# A nanobody against the chi subunit of DNA polymerase III

A tryptophan on a helix was the most distinctive residue of the site examined on the chi subunit of bacterial DNA polymerase III. Beside it lay a loop bearing leucines and a proline, flanked by charged residues. The binder was a nanobody, numbered here sequentially along its chain. All structures and changes in binding were computed, and none was checked by measurement.

Target sequence: MLEAKFIASGSSFEEALKFSCRLTAKLLLGEGSFKRSKKVDIYCDNLKHAEKLDKLLWEIPKEVLLPHQLAHKQDIDEPIRIGYPGTKFSNKSDSLINISPEMPNSLDDYETYYQLVIMDGAELREKAAITWSQCKKVGLTPEFLDQI

Starting nanobody: QVQLVESGGGSVQAGGSLRLSCAASGNEVHWALFGWFRQGPGKEREGVASIKIVSSRQYYTDSVKGRFTISQDNAKNTIYLQMNSLKPEDTAMYFCAGQILDDKDDIFDAYKSYWGRGTQVTVSS

Predicted starting complex, target first:
């Protein structure tokens, strides 16, 4: 049964990218209220953000070494995979972190779906509300998480 | 039992060079990633350089780019950090860390980081 969770992730895409690094570590460690994941996919809204995230995962968090790969190459089964429009993951994962404001085309390969919400500008807030409604239309019960 | 043991630390004058070694040992583990970290006096630990074992892709923090080189010797199961043009700011305890990526009995265990005890590097002006 797929769970859908929406999380406020800051006021910019840059803040959301850094937030996704911290969330990924918490998911892999099973910290706080998060269900532990062995594999995490992170989906970005474009290649530029995906490349920035690839670099950030070497540095954030400072105390954890996070194995990861950008998906535009060979499909290696790494625990953290970074995607963007036009990429396709060939293997199952446990959790999806979606930084894109738009709902992913397919959620079939995940146990939990995390929609990051960027709290800047009316456009991004409207896209988050649309994605929330789309989740309900496909039979999901989205939950808003107050904190990480 | 998995172990990481650093060596090669010491004292050197500014502008000098040192090479750190990290020997990895243990039963049938598949290392995915190694990193060098450092902690200076009164500072938090920071990442210095990392290397993916299969692809050999390397990362360096900005303060060491062009001066430090991470490398691997698969025959010896050893990772090196060549440190050139050393500065007093490079004075720190240097730690080797490793992550397992592909464990067939446990598909992945991300919180299973292995750390060495560290080796001291002191750079005098």

Each mutant was built on the best design so far and compared with it.

## I107W

The binder's I107, in CDR3, had no steady contact with the target. Tryptophan there was predicted to bind more weakly. No reliable pose emerged, so contacts could not explain the loss.

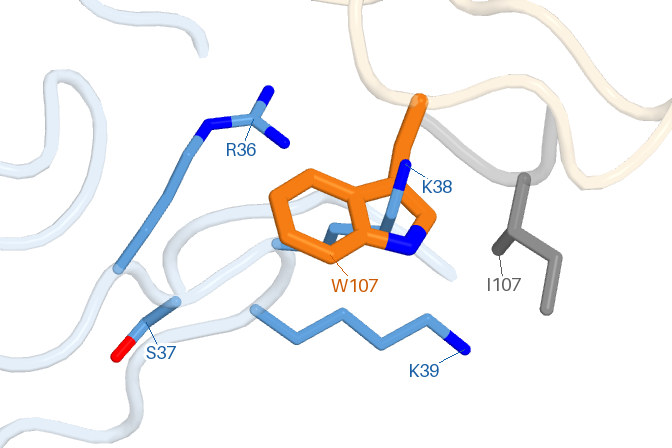
I107W laid onto the earlier pose near target R36, S37, K38 and K39, with the old side chain gray, the new one orange and target residues blue. In every panel, a dashed line is a polar contact in that particular model; the description keeps to bonds found in a majority of the models.

## Y59L

In CDR2, Y59 lay against target W58 and hydrogen-bonded to target E59. The leucine mutant came out behind in the prediction. Its placement was uncertain, but leucine lacks both the aromatic ring and the hydroxyl, and either may have mattered.

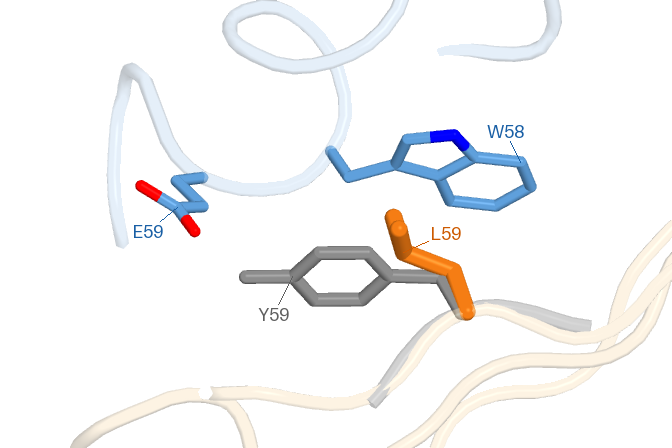
Y59L laid onto the earlier pose, with target W58 and E59.

## S50T

S50, also in CDR2, touched target W58. With threonine, predicted binding weakened. The complex could not be modelled with confidence, although branching close to the backbone may have fitted poorly.

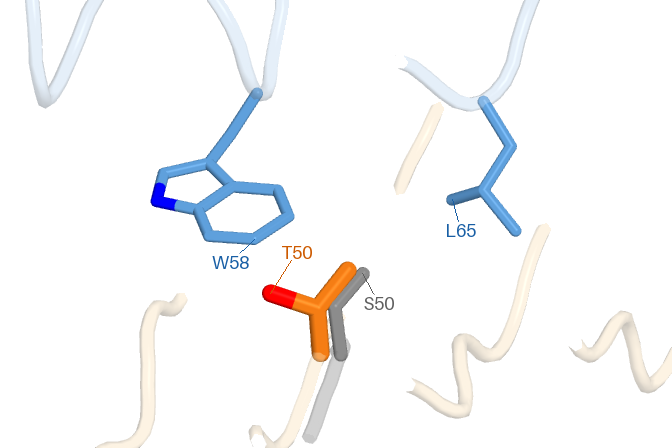
S50T with target W58 and L65.

## S113D

The CDR3 residue S113 only grazed target L65. Aspartate came out behind in the prediction. It gave no dependable pose; a negative charge near target E63 was a plausible liability.

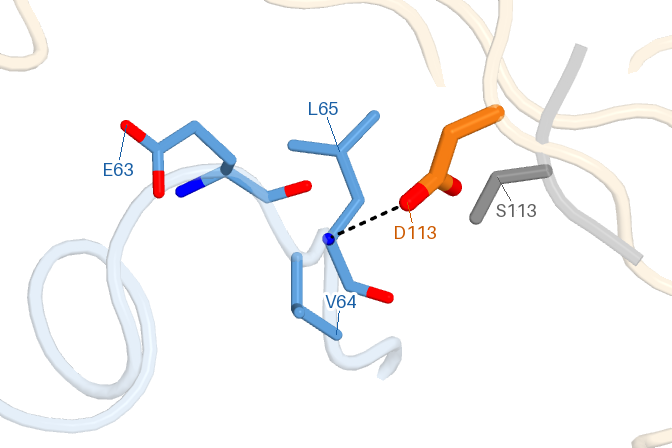
S113D with target E63, V64 and L65.

## S50W

The small serine against target W58 was next replaced by tryptophan. This mutant was predicted to bind far more tightly and became the best design so far. W50 kept the contact with W58, while binder T61 reached target E59 and binder E44 approached the like-charged target E63. A broad ring probably covered the target's tryptophan as neither serine nor threonine could.

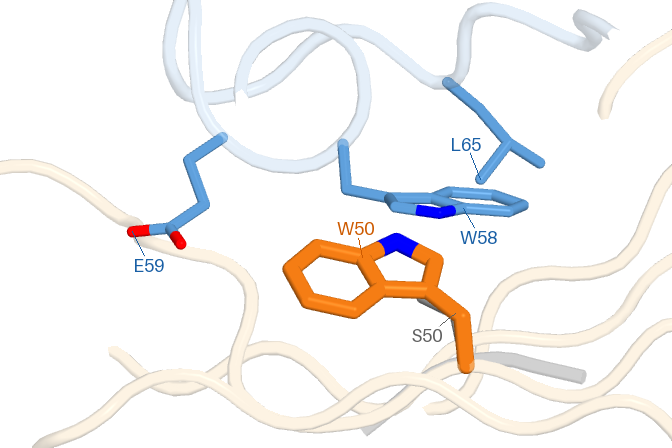
S50W with target W58, E59 and L65.

## L101M

L101, in CDR3, made no consistent contact. Methionine left predicted binding about the same and was not kept. M101 met target P67 and P79, binder Y111 engaged target K38, and binder E44 traded its proximity to E63 for a salt bridge with target K62. These additions brought no net benefit.

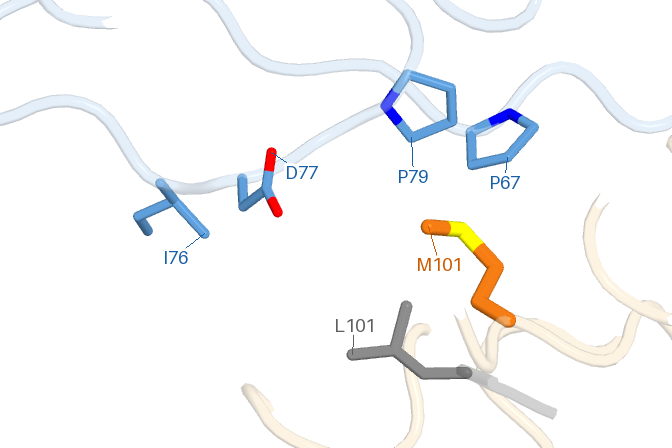
L101M with target P67, I76, D77 and P79.

## Y59R

Binder Y59 now rested on target K55, W58 and E59, still hydrogen-bonding to E59. Arginine came out far behind in the prediction. No credible pose was found. Although arginine could in principle pair with E59, this result and that for leucine suggested a need for tyrosine's ring and hydroxyl.

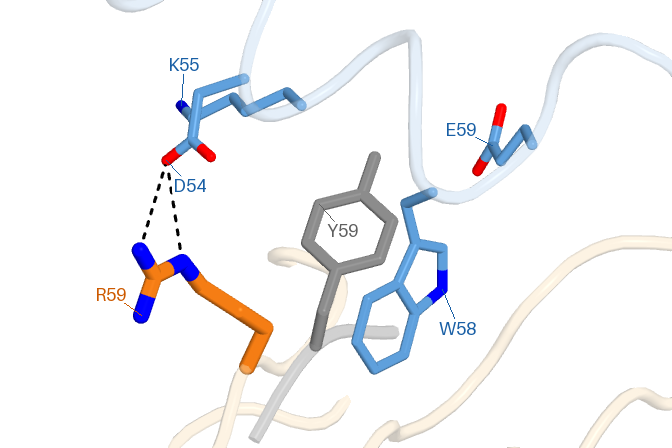
Y59R with target D54, K55, W58 and E59.

## S113Q

Binder S113, still only brushing target L65, was changed to glutamine. The mutant was predicted to bind more tightly and was carried forward. Q113 hydrogen-bonded to the backbone of target E63 and L65 and lay against V64 and L65. Binder L33 reached target L66, while binder E44 and R45 formed salt bridges with target K62 and E63, respectively. The neutral amide probably reached backbone that serine could not, without aspartate's charge.

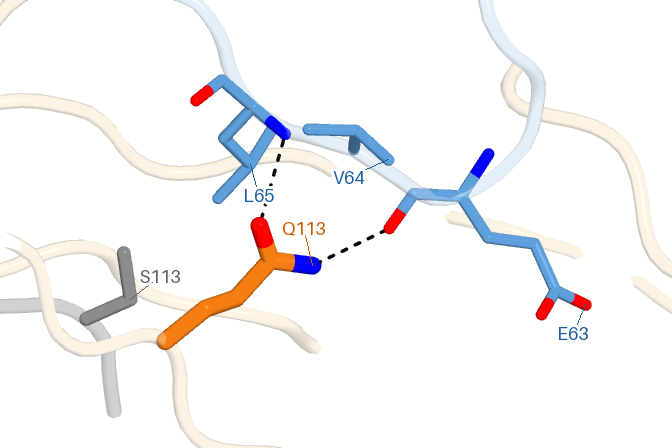
S113Q with target E63, V64 and L65.

## V54R

V54, in CDR2, had no lasting contact with the target. The arginine mutant came out level in the prediction and was set aside. R54 formed a salt bridge with target D77, but binder K52 lost its own with target E78, so one gain may have cancelled one loss.

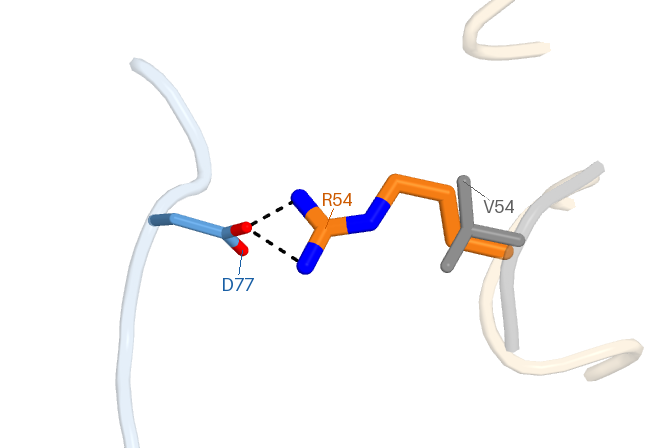
V54R with target D77.

## L33F

In CDR1, L33 nestled against target L65, L66 and P67. Phenylalanine was predicted to bind far more weakly. F33 retained only P67, and the pose shifted, forming some new contacts but breaking the salt bridge between binder R45 and target E63. The rigid ring was probably too bulky for a space that leucine fitted.

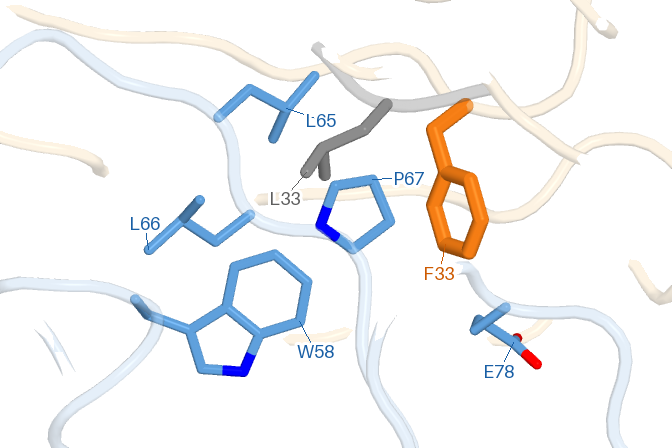
L33F with target W58, L65, L66, P67 and E78.

## K52R

K52, in CDR2, touched target W58, hydrogen-bonded to the backbone of H68 and formed a salt bridge with E78. Arginine came out far behind in the prediction. R52 kept only the salt bridge, and despite gains elsewhere, binder L33 lost target L66. The larger charged group may have disturbed nearby packing.

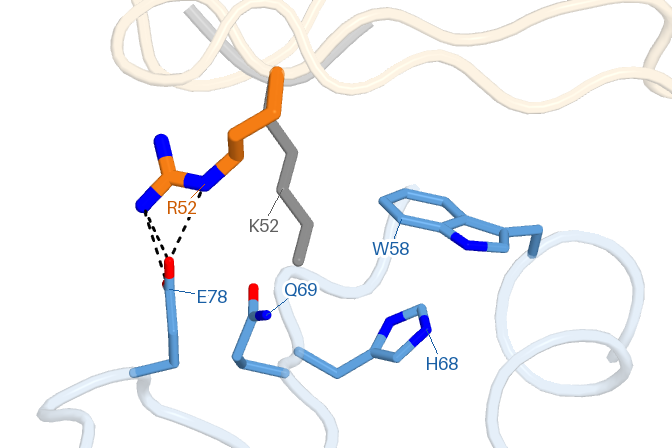
K52R with target W58, H68, Q69 and E78.

## Q99M

The CDR3 residue Q99 lay on target L65 and P67. Methionine made little difference to predicted binding and was not adopted. It touched the same residues, while binder W50 lost a hydrogen bond to the backbone of target W58. Greater hydrophobicity alone was apparently insufficient.

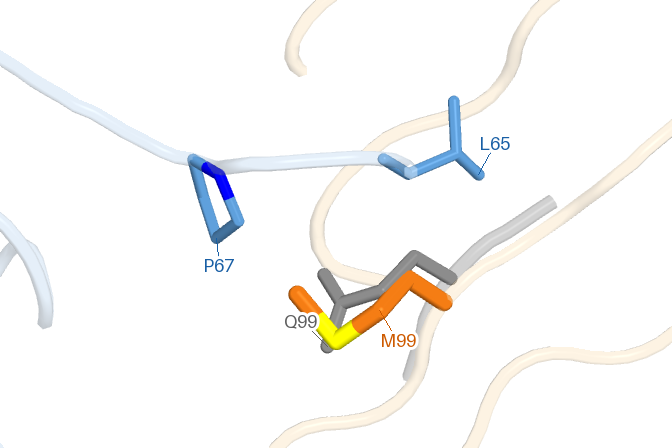
Q99M with target L65 and P67.

## Y59T+A97N

This mutant replaced binder Y59, which contacted target K55, W58 and E59, and the CDR3 residue A97, which skimmed target L65. It was predicted to bind far more weakly. No trustworthy pose resulted. The loss matched the other tyrosine replacements, but could not be assigned to either change alone.

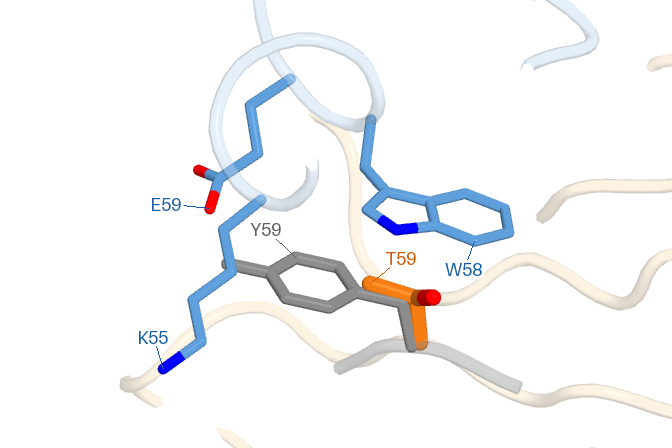
Y59T, from Y59T+A97N, laid onto the earlier pose with target K55, W58 and E59.

## K52A+Q99I

Binder K52, engaged with target W58, H68 and E78, was replaced together with Q99, which lay on target L65 and P67. The pair came out ahead in the prediction and became the best design so far. A52 scarcely touched W58, and I99 retained L65 and P67. Binder A32 reached P67, and binder R57 took over the hydrogen bond to the H68 backbone. Alanine may have made room, or isoleucine may have fitted the loop better; neither was tested alone.

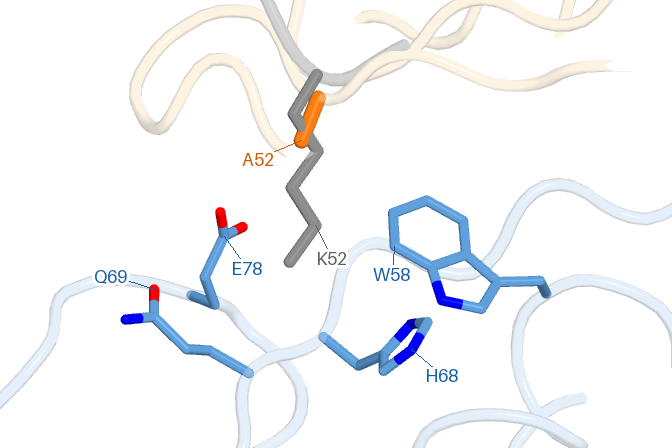
K52A, from K52A+Q99I, with target W58, H68, Q69 and E78.

## F34Y

F34, in CDR1, made only glancing contact with target L65. Predicted binding was essentially unchanged with tyrosine, which was not retained. The contact stayed marginal, suggesting that the hydroxyl was tolerated but unused.

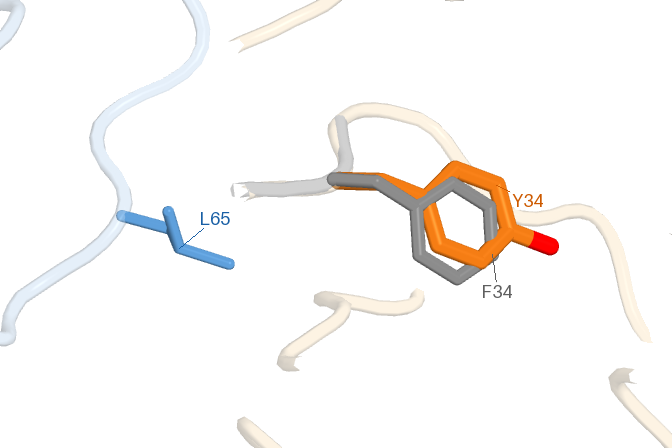
F34Y with target L65.

## F34W

The same phenylalanine, at the fringe of target L65, was replaced by tryptophan. This mutant came out far behind in the prediction. W34 made no steady contact, and binder W50 gained target L65 but lost E59 and its hydrogen bond to the W58 backbone. A ring system larger than tyrosine's may have displaced its neighbours.

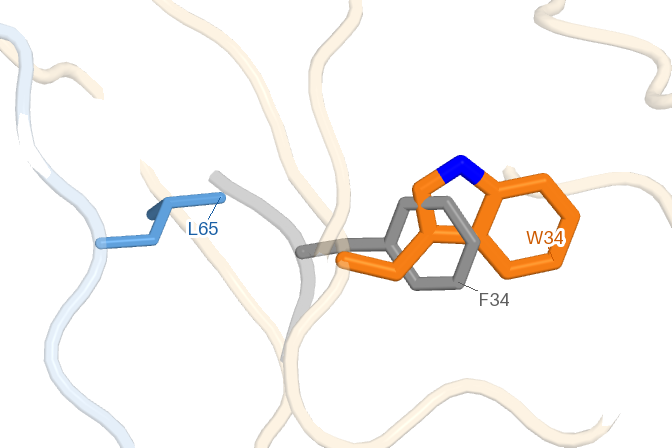
F34W with target L65.

## K104H

K104, in CDR3, had no regular partner on the target. Histidine came out even in the prediction and was not kept. It also found no partner, consistent with a position outside the interface.

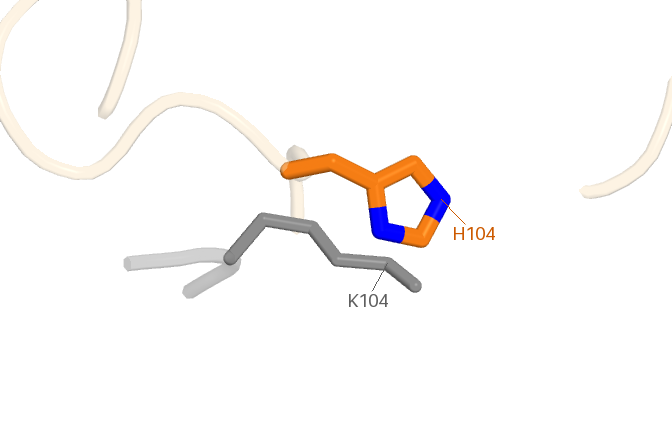
K104H, with no target residue close enough to be drawn.

## D103G

The adjacent binder residue D103 likewise lacked steady contact. Glycine was predicted to bind about as tightly and was not carried forward. It made no contact either, so the charge appeared dispensable.

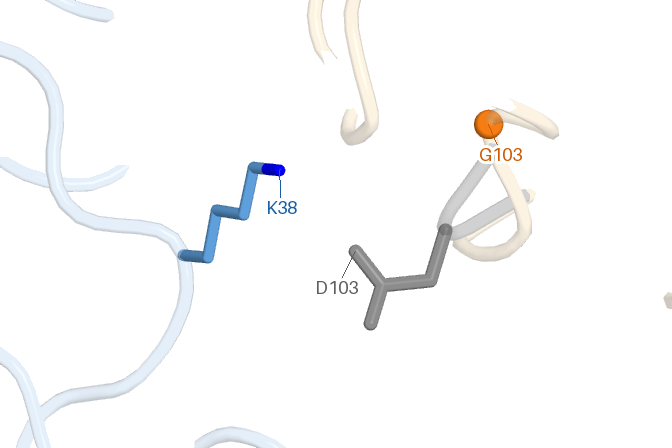
D103G with target K38.

## The final design

The best design overall carried S50W, K52A+Q99I and S113Q. It was predicted to bind far more tightly than the starting nanobody, with a confidently modelled interface.

Final nanobody: QVQLVESGGGSVQAGGSLRLSCAASGNEVHWALFGWFRQGPGKEREGVAWIAIVSSRQYYTDSVKGRFTISQDNAKNTIYLQMNSLKPEDTAMYFCAGIILDDKDDIFDAYKQYWGRGTQVTVSS

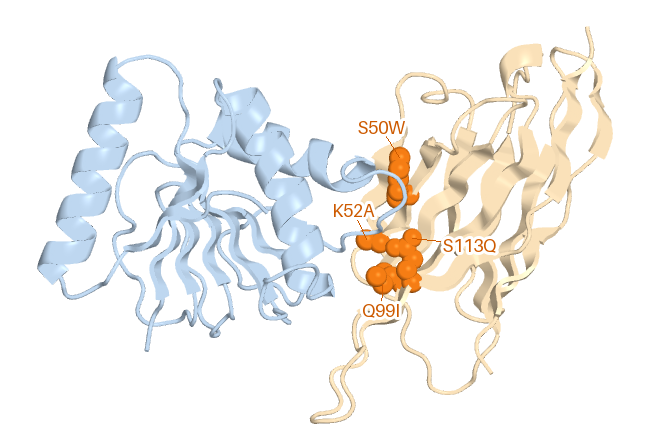
The final complex, with the target pale blue, the binder pale orange and side chains differing from the start as orange spheres.

## What the target wants from a binder

The predictions favored aromatic cover for target W58 and E59, supplied by binder W50 and Y59. Along target L65, L66 and P67, they favored aliphatic packing, with leucine at binder position 33; isoleucine at 99 was supported only in combination with alanine at 52. At binder position 113, they favored a neutral amide able to reach the backbone of target E63 and L65. Around this core, binder Y111 covered target L28 and L29, and binder E44, R45 and R57 paired with target K62, E63 and D54, respectively, although these binder positions were never varied.

The predictions argued against replacing binder Y59, and against phenylalanine at 33, tryptophan at 34 or 107, threonine at 50, arginine at 52 and aspartate at 113. Extra contacts at the rim, from binder positions 54 and 101, brought no predicted gain.